# Reading a nanobody interface, swap by swap

The target is a nuclear transport factor 2 family protein from Hyphomicrobiales.

Target sequence: MPMFEDQIWRSEERLWLEGPAAYGELLHELCVMVFPAPVGILQGDAIIESLRGVPRWQGVTMTDKLLREPNSDTAMLAYKAEGRRQGSPPYHAYCSSSYVRRGDRWQMTHHQQTPAG

Starting nanobody, numbered sequentially along the chain: QVQLVESGGGSVQAGGSLRLSCAASGSSLRNYVIGWFRQAPGKEREGVAALNGNSGSTYYANSVKGRFTVSLDNAKNTVYLQMNSLKPEDTALYYCAAMSLVDGYWGYPQIYAYWGQGTQVTVSA

The predicted pose of the binder on its target:
Amino acid sequence: MPMFEDQIWRSEERLWLEGPAAYGELLHELCVMVFPAPVGILQGDAIIESLRGVPRWQGVTMTDKLLREPNSDTAMLAYKAEGRRQGSPPYHAYCSSSYVRRGDRWQMTHHQQTPAG
Amino acid sequence: QVQLVESGGGSVQAGGSLRLSCAASGSSLRNYVIGWFRQAPGKEREGVAALNGNSGSTYYANSVKGRFTVSLDNAKNTVYLQMNSLKPEDTALYYCAAMSLVDGYWGYPQIYAYWGQGTQVTVSA
């Protein structure tokens, strides 16, 4: 479905650029996020609480985008991200995410970043 | 919003020890990764150590592993960097910084949203 693919990519972008309200809307309650040490594995309230009062990325560019649908209710993403903040060099990472359909919404169930230098 | 203030810098002979403090106000450090960075003259700012305020997990650059220890005092909302067996190459301006747990890799300065003013460490041969 072309419309759900655009929705999922827009949701991914919003999770880079927006704060706790977006996370509350877009994350599945069982979402797990994985980052390099010392962050490791995040879940539950720690995800949203870590965003309070923190400026988000001011821009993100996603390239090498892949979306795969193991079934009609599941999507998997892979991409290379360039995160930008004014006055700083860009941050690069290879990312993967998964989403599940909940009615007419898609919610993130997994996100992982592998820094690319 | 978090404000960070470092202290504890100074001059020491090689082989000596110093403890740096990073006092935070405005928010609990338990919600952040707290990173220590250093910058020697003419060099880029480099990651030294980090602490996950939420889990207590730590990570160290290879150049300081075994010599430096980072810790958190939740009651004082303060992170410490204990620096032992100091070498002249540890001479630098040391900064503490804070980033969200979801913002990626601890070692990249550009990920950190909040920074202290820095404290100078000078190690004589």

All structures and binding changes here are computational predictions, with none measured in the lab.

## Asparagine 54 to histidine, isoleucine 111 to leucine

What happens when CDR2 asparagine 54 becomes histidine and CDR3 isoleucine 111 becomes leucine? The mutant scores below the baseline, here the starting design. His54 reaches the target's Ala46, and Leu111 still lies against its Trp57 and Tyr91. However, the backbone hydrogen bond from position 111 to target Arg85 disappears, and the binder's Gln110 loses its hold on target Pro89, Pro90 and Tyr91. This loosening may explain the decline, though neither swap is isolated.

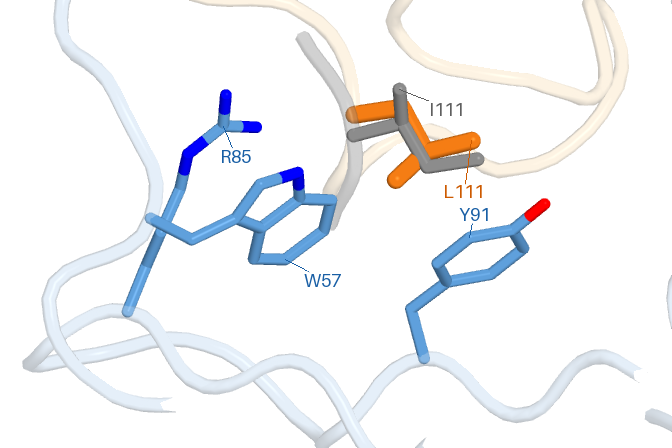
Isoleucine 111 to leucine near Trp57, Arg85 and Tyr91, with the old side chain gray, the new one orange and target residues blue. The close-ups each come from a single predicted structure, whose polar contacts are dashed; only those that persist from model to model count as bonds in the text.

## Asparagine 31 to tyrosine, serine 100 to asparagine

How does the binder fare with CDR1 asparagine 31 swapped to tyrosine and CDR3 serine 100 to asparagine? Predicted affinity decreases sharply. Tyr31 meets the target's Glu49 and Asn100 its Val54, but Ser100's hydrogen bonds to target Ser50 are gone, as is the binder's Gln110 backbone bond to target Arg85. The small serine may fit better beside this helix, although Tyr31 could also be responsible.

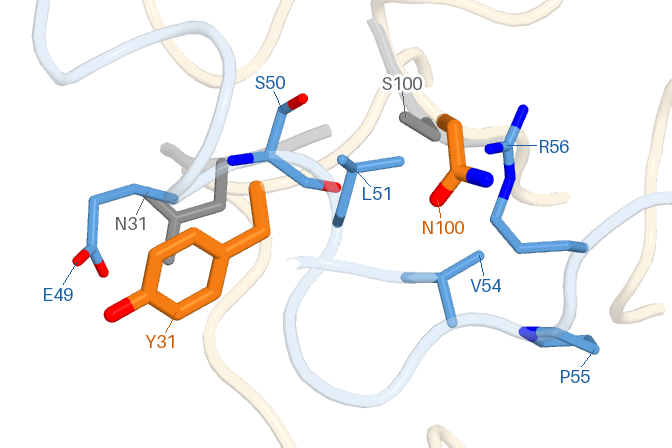
Serine 100 to asparagine and asparagine 31 to tyrosine, with target Glu49, Ser50 and Val54.

## Alanine 113 to proline

What does changing alanine 113 to proline do to CDR3? It is expected to enhance affinity, and this mutant becomes the baseline. Alanine touched only the target's Pro55, while the proline ring also rests against Arg85. Proline restricts the backbone too, so added contact and a stiffer loop plausibly outweigh two lost hydrogen bonds, from binder Asp103 to target Trp57 and from binder Gln110 to target Arg85.

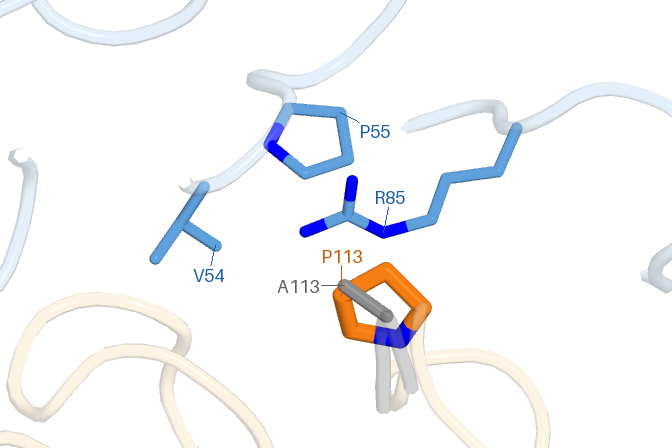
Alanine 113 to proline beside target Val54, Pro55 and Arg85.

## Asparagine 52 to isoleucine

What follows from swapping CDR2 asparagine 52 to isoleucine? The swap is predicted to diminish binding greatly. Asn52 both touches the target's Pro38 and hydrogen-bonds to its backbone. Isoleucine covers Pro38 and Val39 but cannot make that bond, and the binder's Ala50 loses contact with Pro38. Even this nonpolar loop seems to need a polar partner for its backbone.

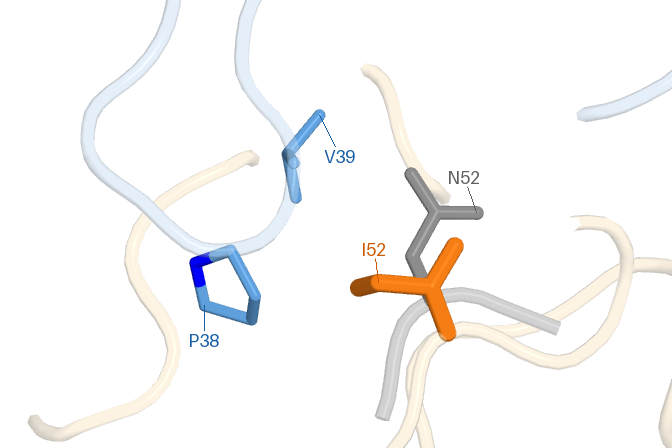
Asparagine 52 to isoleucine next to target Pro38 and Val39.

## Aspartate 103 to glutamate

Does it matter if CDR3 aspartate 103 lengthens to glutamate? The mutant scores below the baseline, so aspartate stays. Both acids form salt bridges with the target's Arg56 and Arg85, and glutamate adds packing and a hydrogen bond with Trp57. These contacts do not explain the drop.

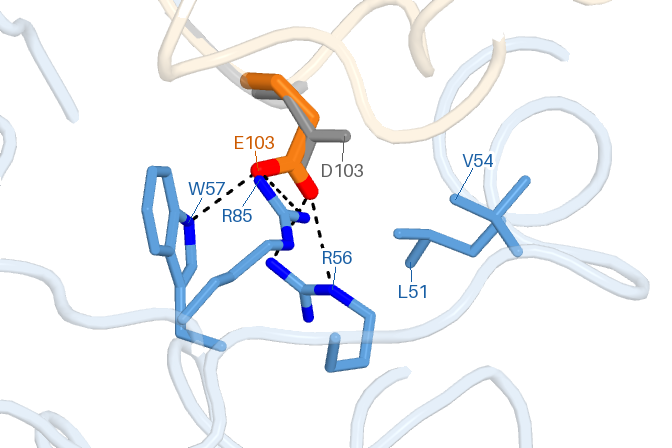
Aspartate 103 to glutamate among target Arg56, Trp57 and Arg85.

## Methionine 99 to glycine, aspartate 103 to glutamate

What if aspartate 103 to glutamate comes with methionine 99 to glycine, also in CDR3? Predicted affinity is about unchanged, and the baseline stands. Glu103 makes the same contacts as before, and neither residue at 99 steadily touches the target. Elsewhere, the binder's Tyr32 hydrogen-bonds to the backbone of target Arg52, while its Asn52 and Leu101 engage target Val39. Glycine may offset glutamate's cost by letting the loops resettle.

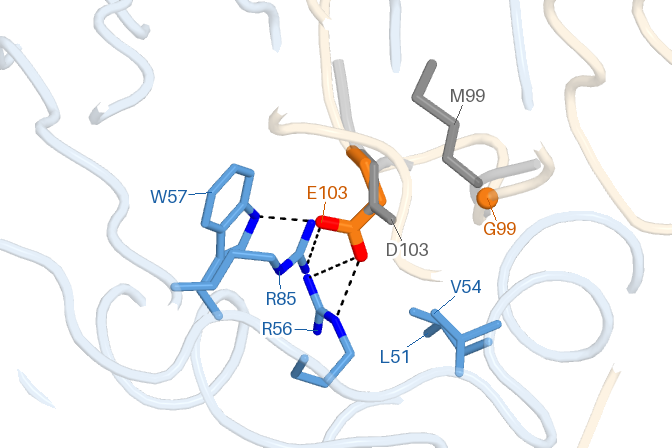
Aspartate 103 to glutamate and methionine 99 to glycine, with target Arg56, Trp57 and Arg85.

## Tyrosine 108 to histidine

How does CDR3 respond to swapping tyrosine 108 to histidine? This is expected to hurt badly. Tyrosine lies against the target's Tyr91, Pro115 and Gly117 and hydrogen-bonds to the Gly117 backbone. Histidine only grazes the first two, and the binder's Gln110 loses its bond to target Pro90. The smaller ring probably cannot span this patch.

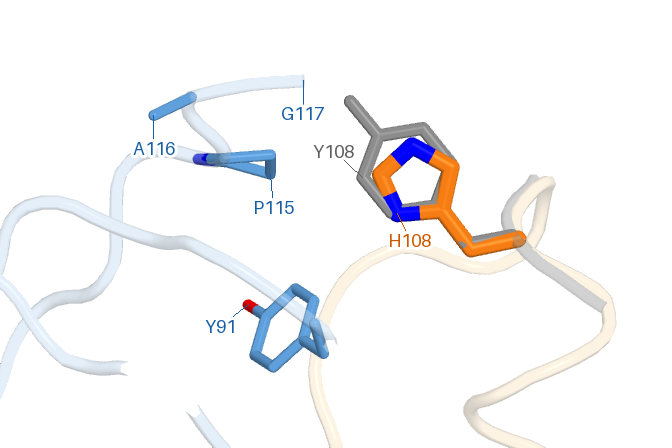
Tyrosine 108 to histidine near target Tyr91, Pro115 and Gly117.

## Tyrosine 32 to isoleucine, glutamine 110 to isoleucine

What comes of changing both CDR1 tyrosine 32 and CDR3 glutamine 110 to isoleucine? The mutant scores far below the baseline. Ile32 scarcely reaches the target's Val54, where tyrosine rested. Ile110 touches target Ser88 through Tyr91 but gives up glutamine's hydrogen bond to the Pro90 backbone. The binder's Tyr114 also loses its bond to target Gly53. Either swap could account for the decline.

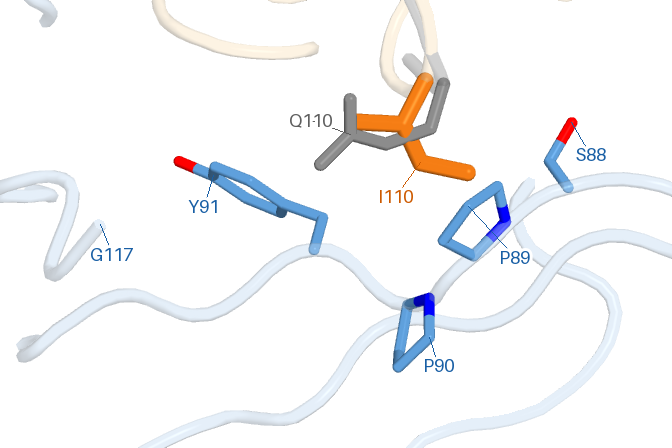
Glutamine 110 to isoleucine along target Ser88, Pro89, Pro90 and Tyr91.

## Glutamine 110 to leucine, isoleucine 111 to valine

And glutamine 110 to leucine with isoleucine 111 to valine, side by side in CDR3? Predicted affinity decreases steeply. The mutant has no reliable modelled pose, so its contacts are unknown. Leucine cannot supply glutamine's side-chain hydrogen bonding, and valine offers less bulk for the target's Trp57 and Tyr91, but these are only possible causes.

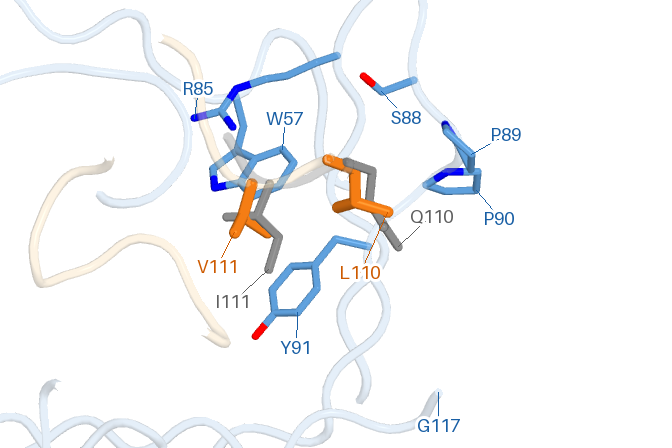
Glutamine 110 to leucine and isoleucine 111 to valine, with target Trp57, Arg85, Pro90 and Tyr91.

## Glycine 104 to leucine, isoleucine 111 to tyrosine

What happens when CDR3 takes glycine 104 to leucine and isoleucine 111 to tyrosine? The pair is expected to reduce affinity severely, and the binder cannot be placed with confidence. In the baseline, Gly104 sits close to the target's Phe35, Pro36, Tyr91 and Gln113, and Ile111 already meets Trp57 and Tyr91. Either larger side chain might crowd this surface.

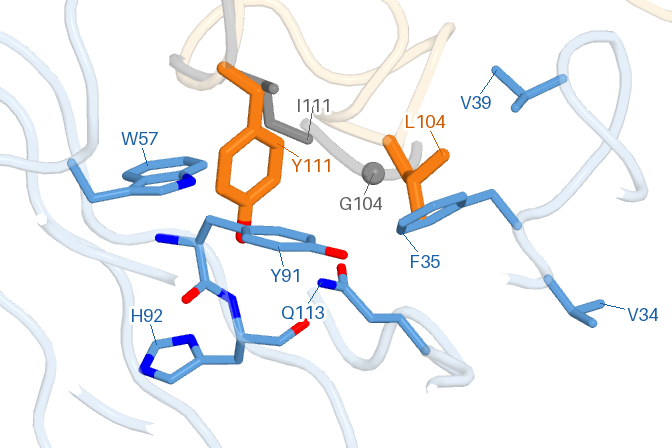
Glycine 104 to leucine and isoleucine 111 to tyrosine, laid onto the baseline's pose near target Phe35, Trp57, Tyr91 and Gln113.

## Tyrosine 59 to phenylalanine, glycine 104 to glutamate

How about CDR2 tyrosine 59 to phenylalanine together with CDR3 glycine 104 to glutamate? This mutant scores far below the baseline, again with an uncertain pose. Phenylalanine retains the ring that lay against the target's Ala37 and Pro38, whereas glutamate brings bulk and charge where there was no side chain. Both replacements of Gly104 accompany large losses, suggesting a need for glycine, though neither is tested alone.

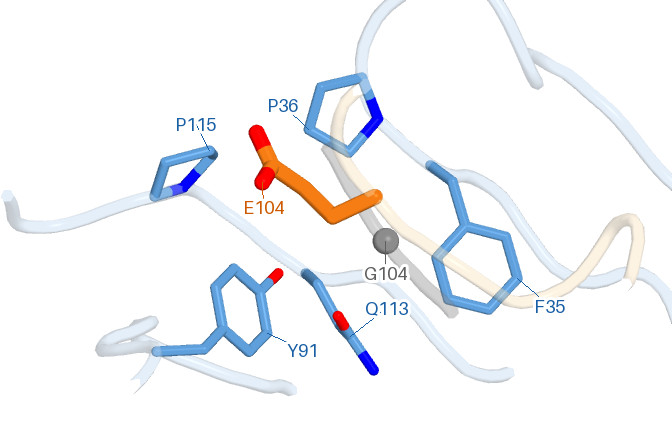
Glycine 104 to glutamate near target Phe35, Pro36, Tyr91 and Gln113.

## Tyrosine 105 to glycine

What is the effect of swapping CDR3 tyrosine 105 to glycine? It is predicted to diminish binding. The ring lay against the target's Pro36 and Pro115, which glycine hardly reaches. The binder's Tyr108 also loses its contact with target Tyr91 and its bond to Gly117. Aromatic rings pair well with prolines, and this one may also brace the loop.

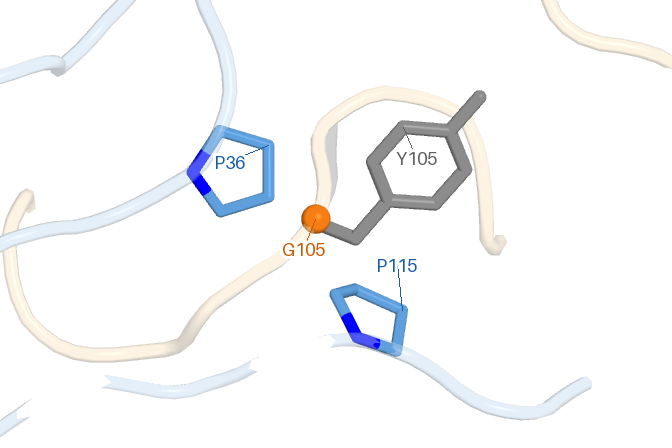
Tyrosine 105 to glycine beside target Pro36 and Pro115.

## Asparagine 31 to aspartate, threonine 58 to isoleucine

Where do CDR1 asparagine 31 to aspartate and CDR2 threonine 58 to isoleucine lead? Together they are expected to hurt. Before and after, position 31 only brushes the target's Glu49 and Ser50, and position 58 its Pro38. The contacts offer no explanation, though repulsion between Asp31 and Glu49 is conceivable.

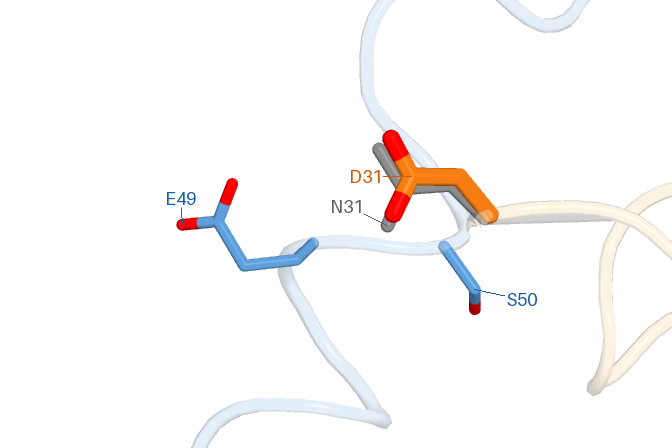
Asparagine 31 to aspartate near target Glu49 and Ser50.

## Leucine 51 to proline

What does leucine 51 to proline do in CDR2? Predicted affinity decreases drastically, and no dependable pose emerges. The binder's Leu51 makes little contact with target Pro38, so the cause is probably structural. Proline lacks a backbone NH and may distort the strand that positions the binder's Ala50 and Asn52.

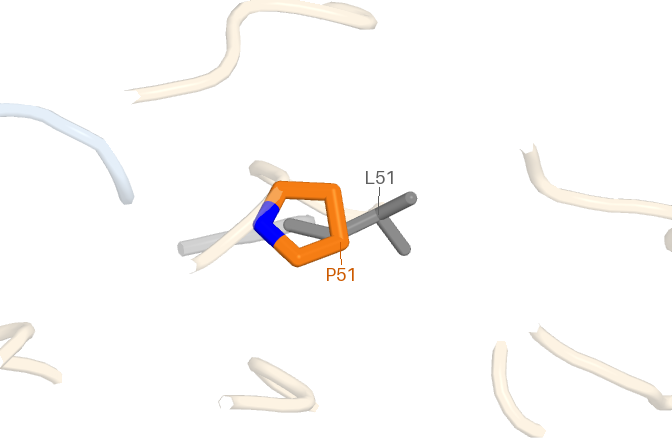
Leucine 51 to proline, with no target residue close enough to be drawn.

## Aspartate 103 to glutamate, tyrosine 105 to phenylalanine

What if aspartate 103 to glutamate is paired with tyrosine 105 to phenylalanine in CDR3? The combination is predicted to boost binding and becomes the baseline. Glu103 keeps the salt bridge to the target's Arg56 but drops the one to Arg85. It now lies against target Phe35, Trp57 and Gln113, hydrogen-bonding to the latter two. Phe105 keeps target Pro36 and Pro115 and adds Tyr91.

The binder's Ser100 trades its hydrogen bonds with target Ser50 for packing, while the Leu101 backbone bonds to that serine instead. Since glutamate alone scored lower, removing the hydroxyl at 105 may let the loop seat differently and accommodate the longer acid. Phenylalanine is not tested alone.

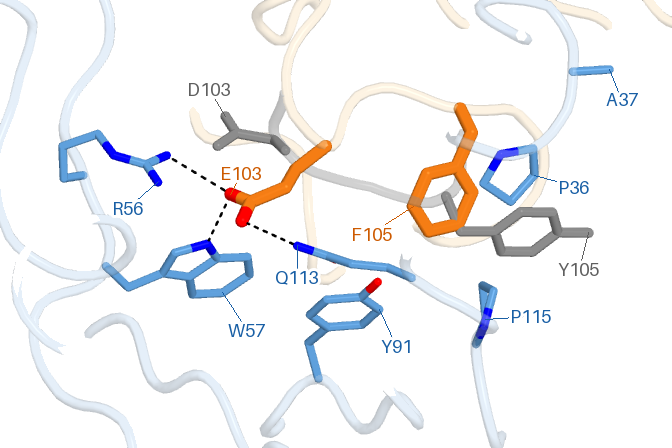
Aspartate 103 to glutamate and tyrosine 105 to phenylalanine, with target Pro36, Arg56, Trp57, Tyr91, Gln113 and Pro115.

## Tryptophan 106 to phenylalanine, tyrosine 114 to phenylalanine

How does the binder fare when CDR3 tryptophan 106 and tyrosine 114 both become phenylalanine? The mutant scores above the baseline, and both swaps are kept. Position 106 retains its backbone hydrogen bond with the target's Ala37. Phe114 still rests on target Val54 and Pro55 but loses the bond to Gly53. The contacts do not explain the gain, and neither swap can take sole credit.

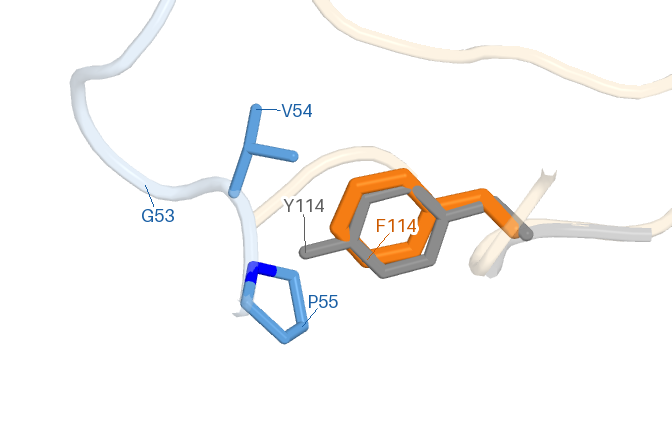
Tyrosine 114 to phenylalanine beside target Gly53, Val54 and Pro55.

## What this target wants

The best design carries Glu103, Phe105, Phe106, Pro113 and Phe114. It has a confidently modelled interface and scores far above the start.

Final sequence: QVQLVESGGGSVQAGGSLRLSCAASGSSLRNYVIGWFRQAPGKEREGVAALNGNSGSTYYANSVKGRFTVSLDNAKNTVYLQMNSLKPEDTALYYCAAMSLVEGFFGYPQIYPFWGQGTQVTVSA

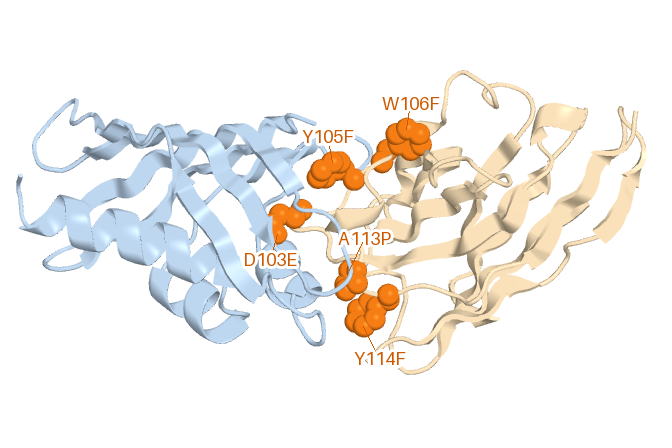
The final complex, with the target pale blue, the binder pale orange and side chains that differ from the start as orange spheres.

The predictions favor an interface carried mainly by CDR3. The binder's Leu101 and Val102, never varied, cover nonpolar target residues including Phe35, Leu42 and Ile47. Position 103 suits an acid facing target Arg56, with glutamate preferred when paired with Phe105. Large rings at binder positions 105 and 108 suit the patch around target Pro115, while Pro113 and Phe114 suit target Pro55. In CDR2, Asn52 supplies a polar partner for the target's Pro38 backbone.

On the weaker evidence of paired swaps, the predictions also favor keeping the binder's Tyr32, Ser100, Gly104, Gln110 and Ile111. They argue against proline at 51, isoleucine at 52, and shrinking the side chains at 105 or 108 to glycine or histidine, respectively. Extra contacts alone do not ensure higher predicted affinity, and the value of a swap can depend on its neighbors.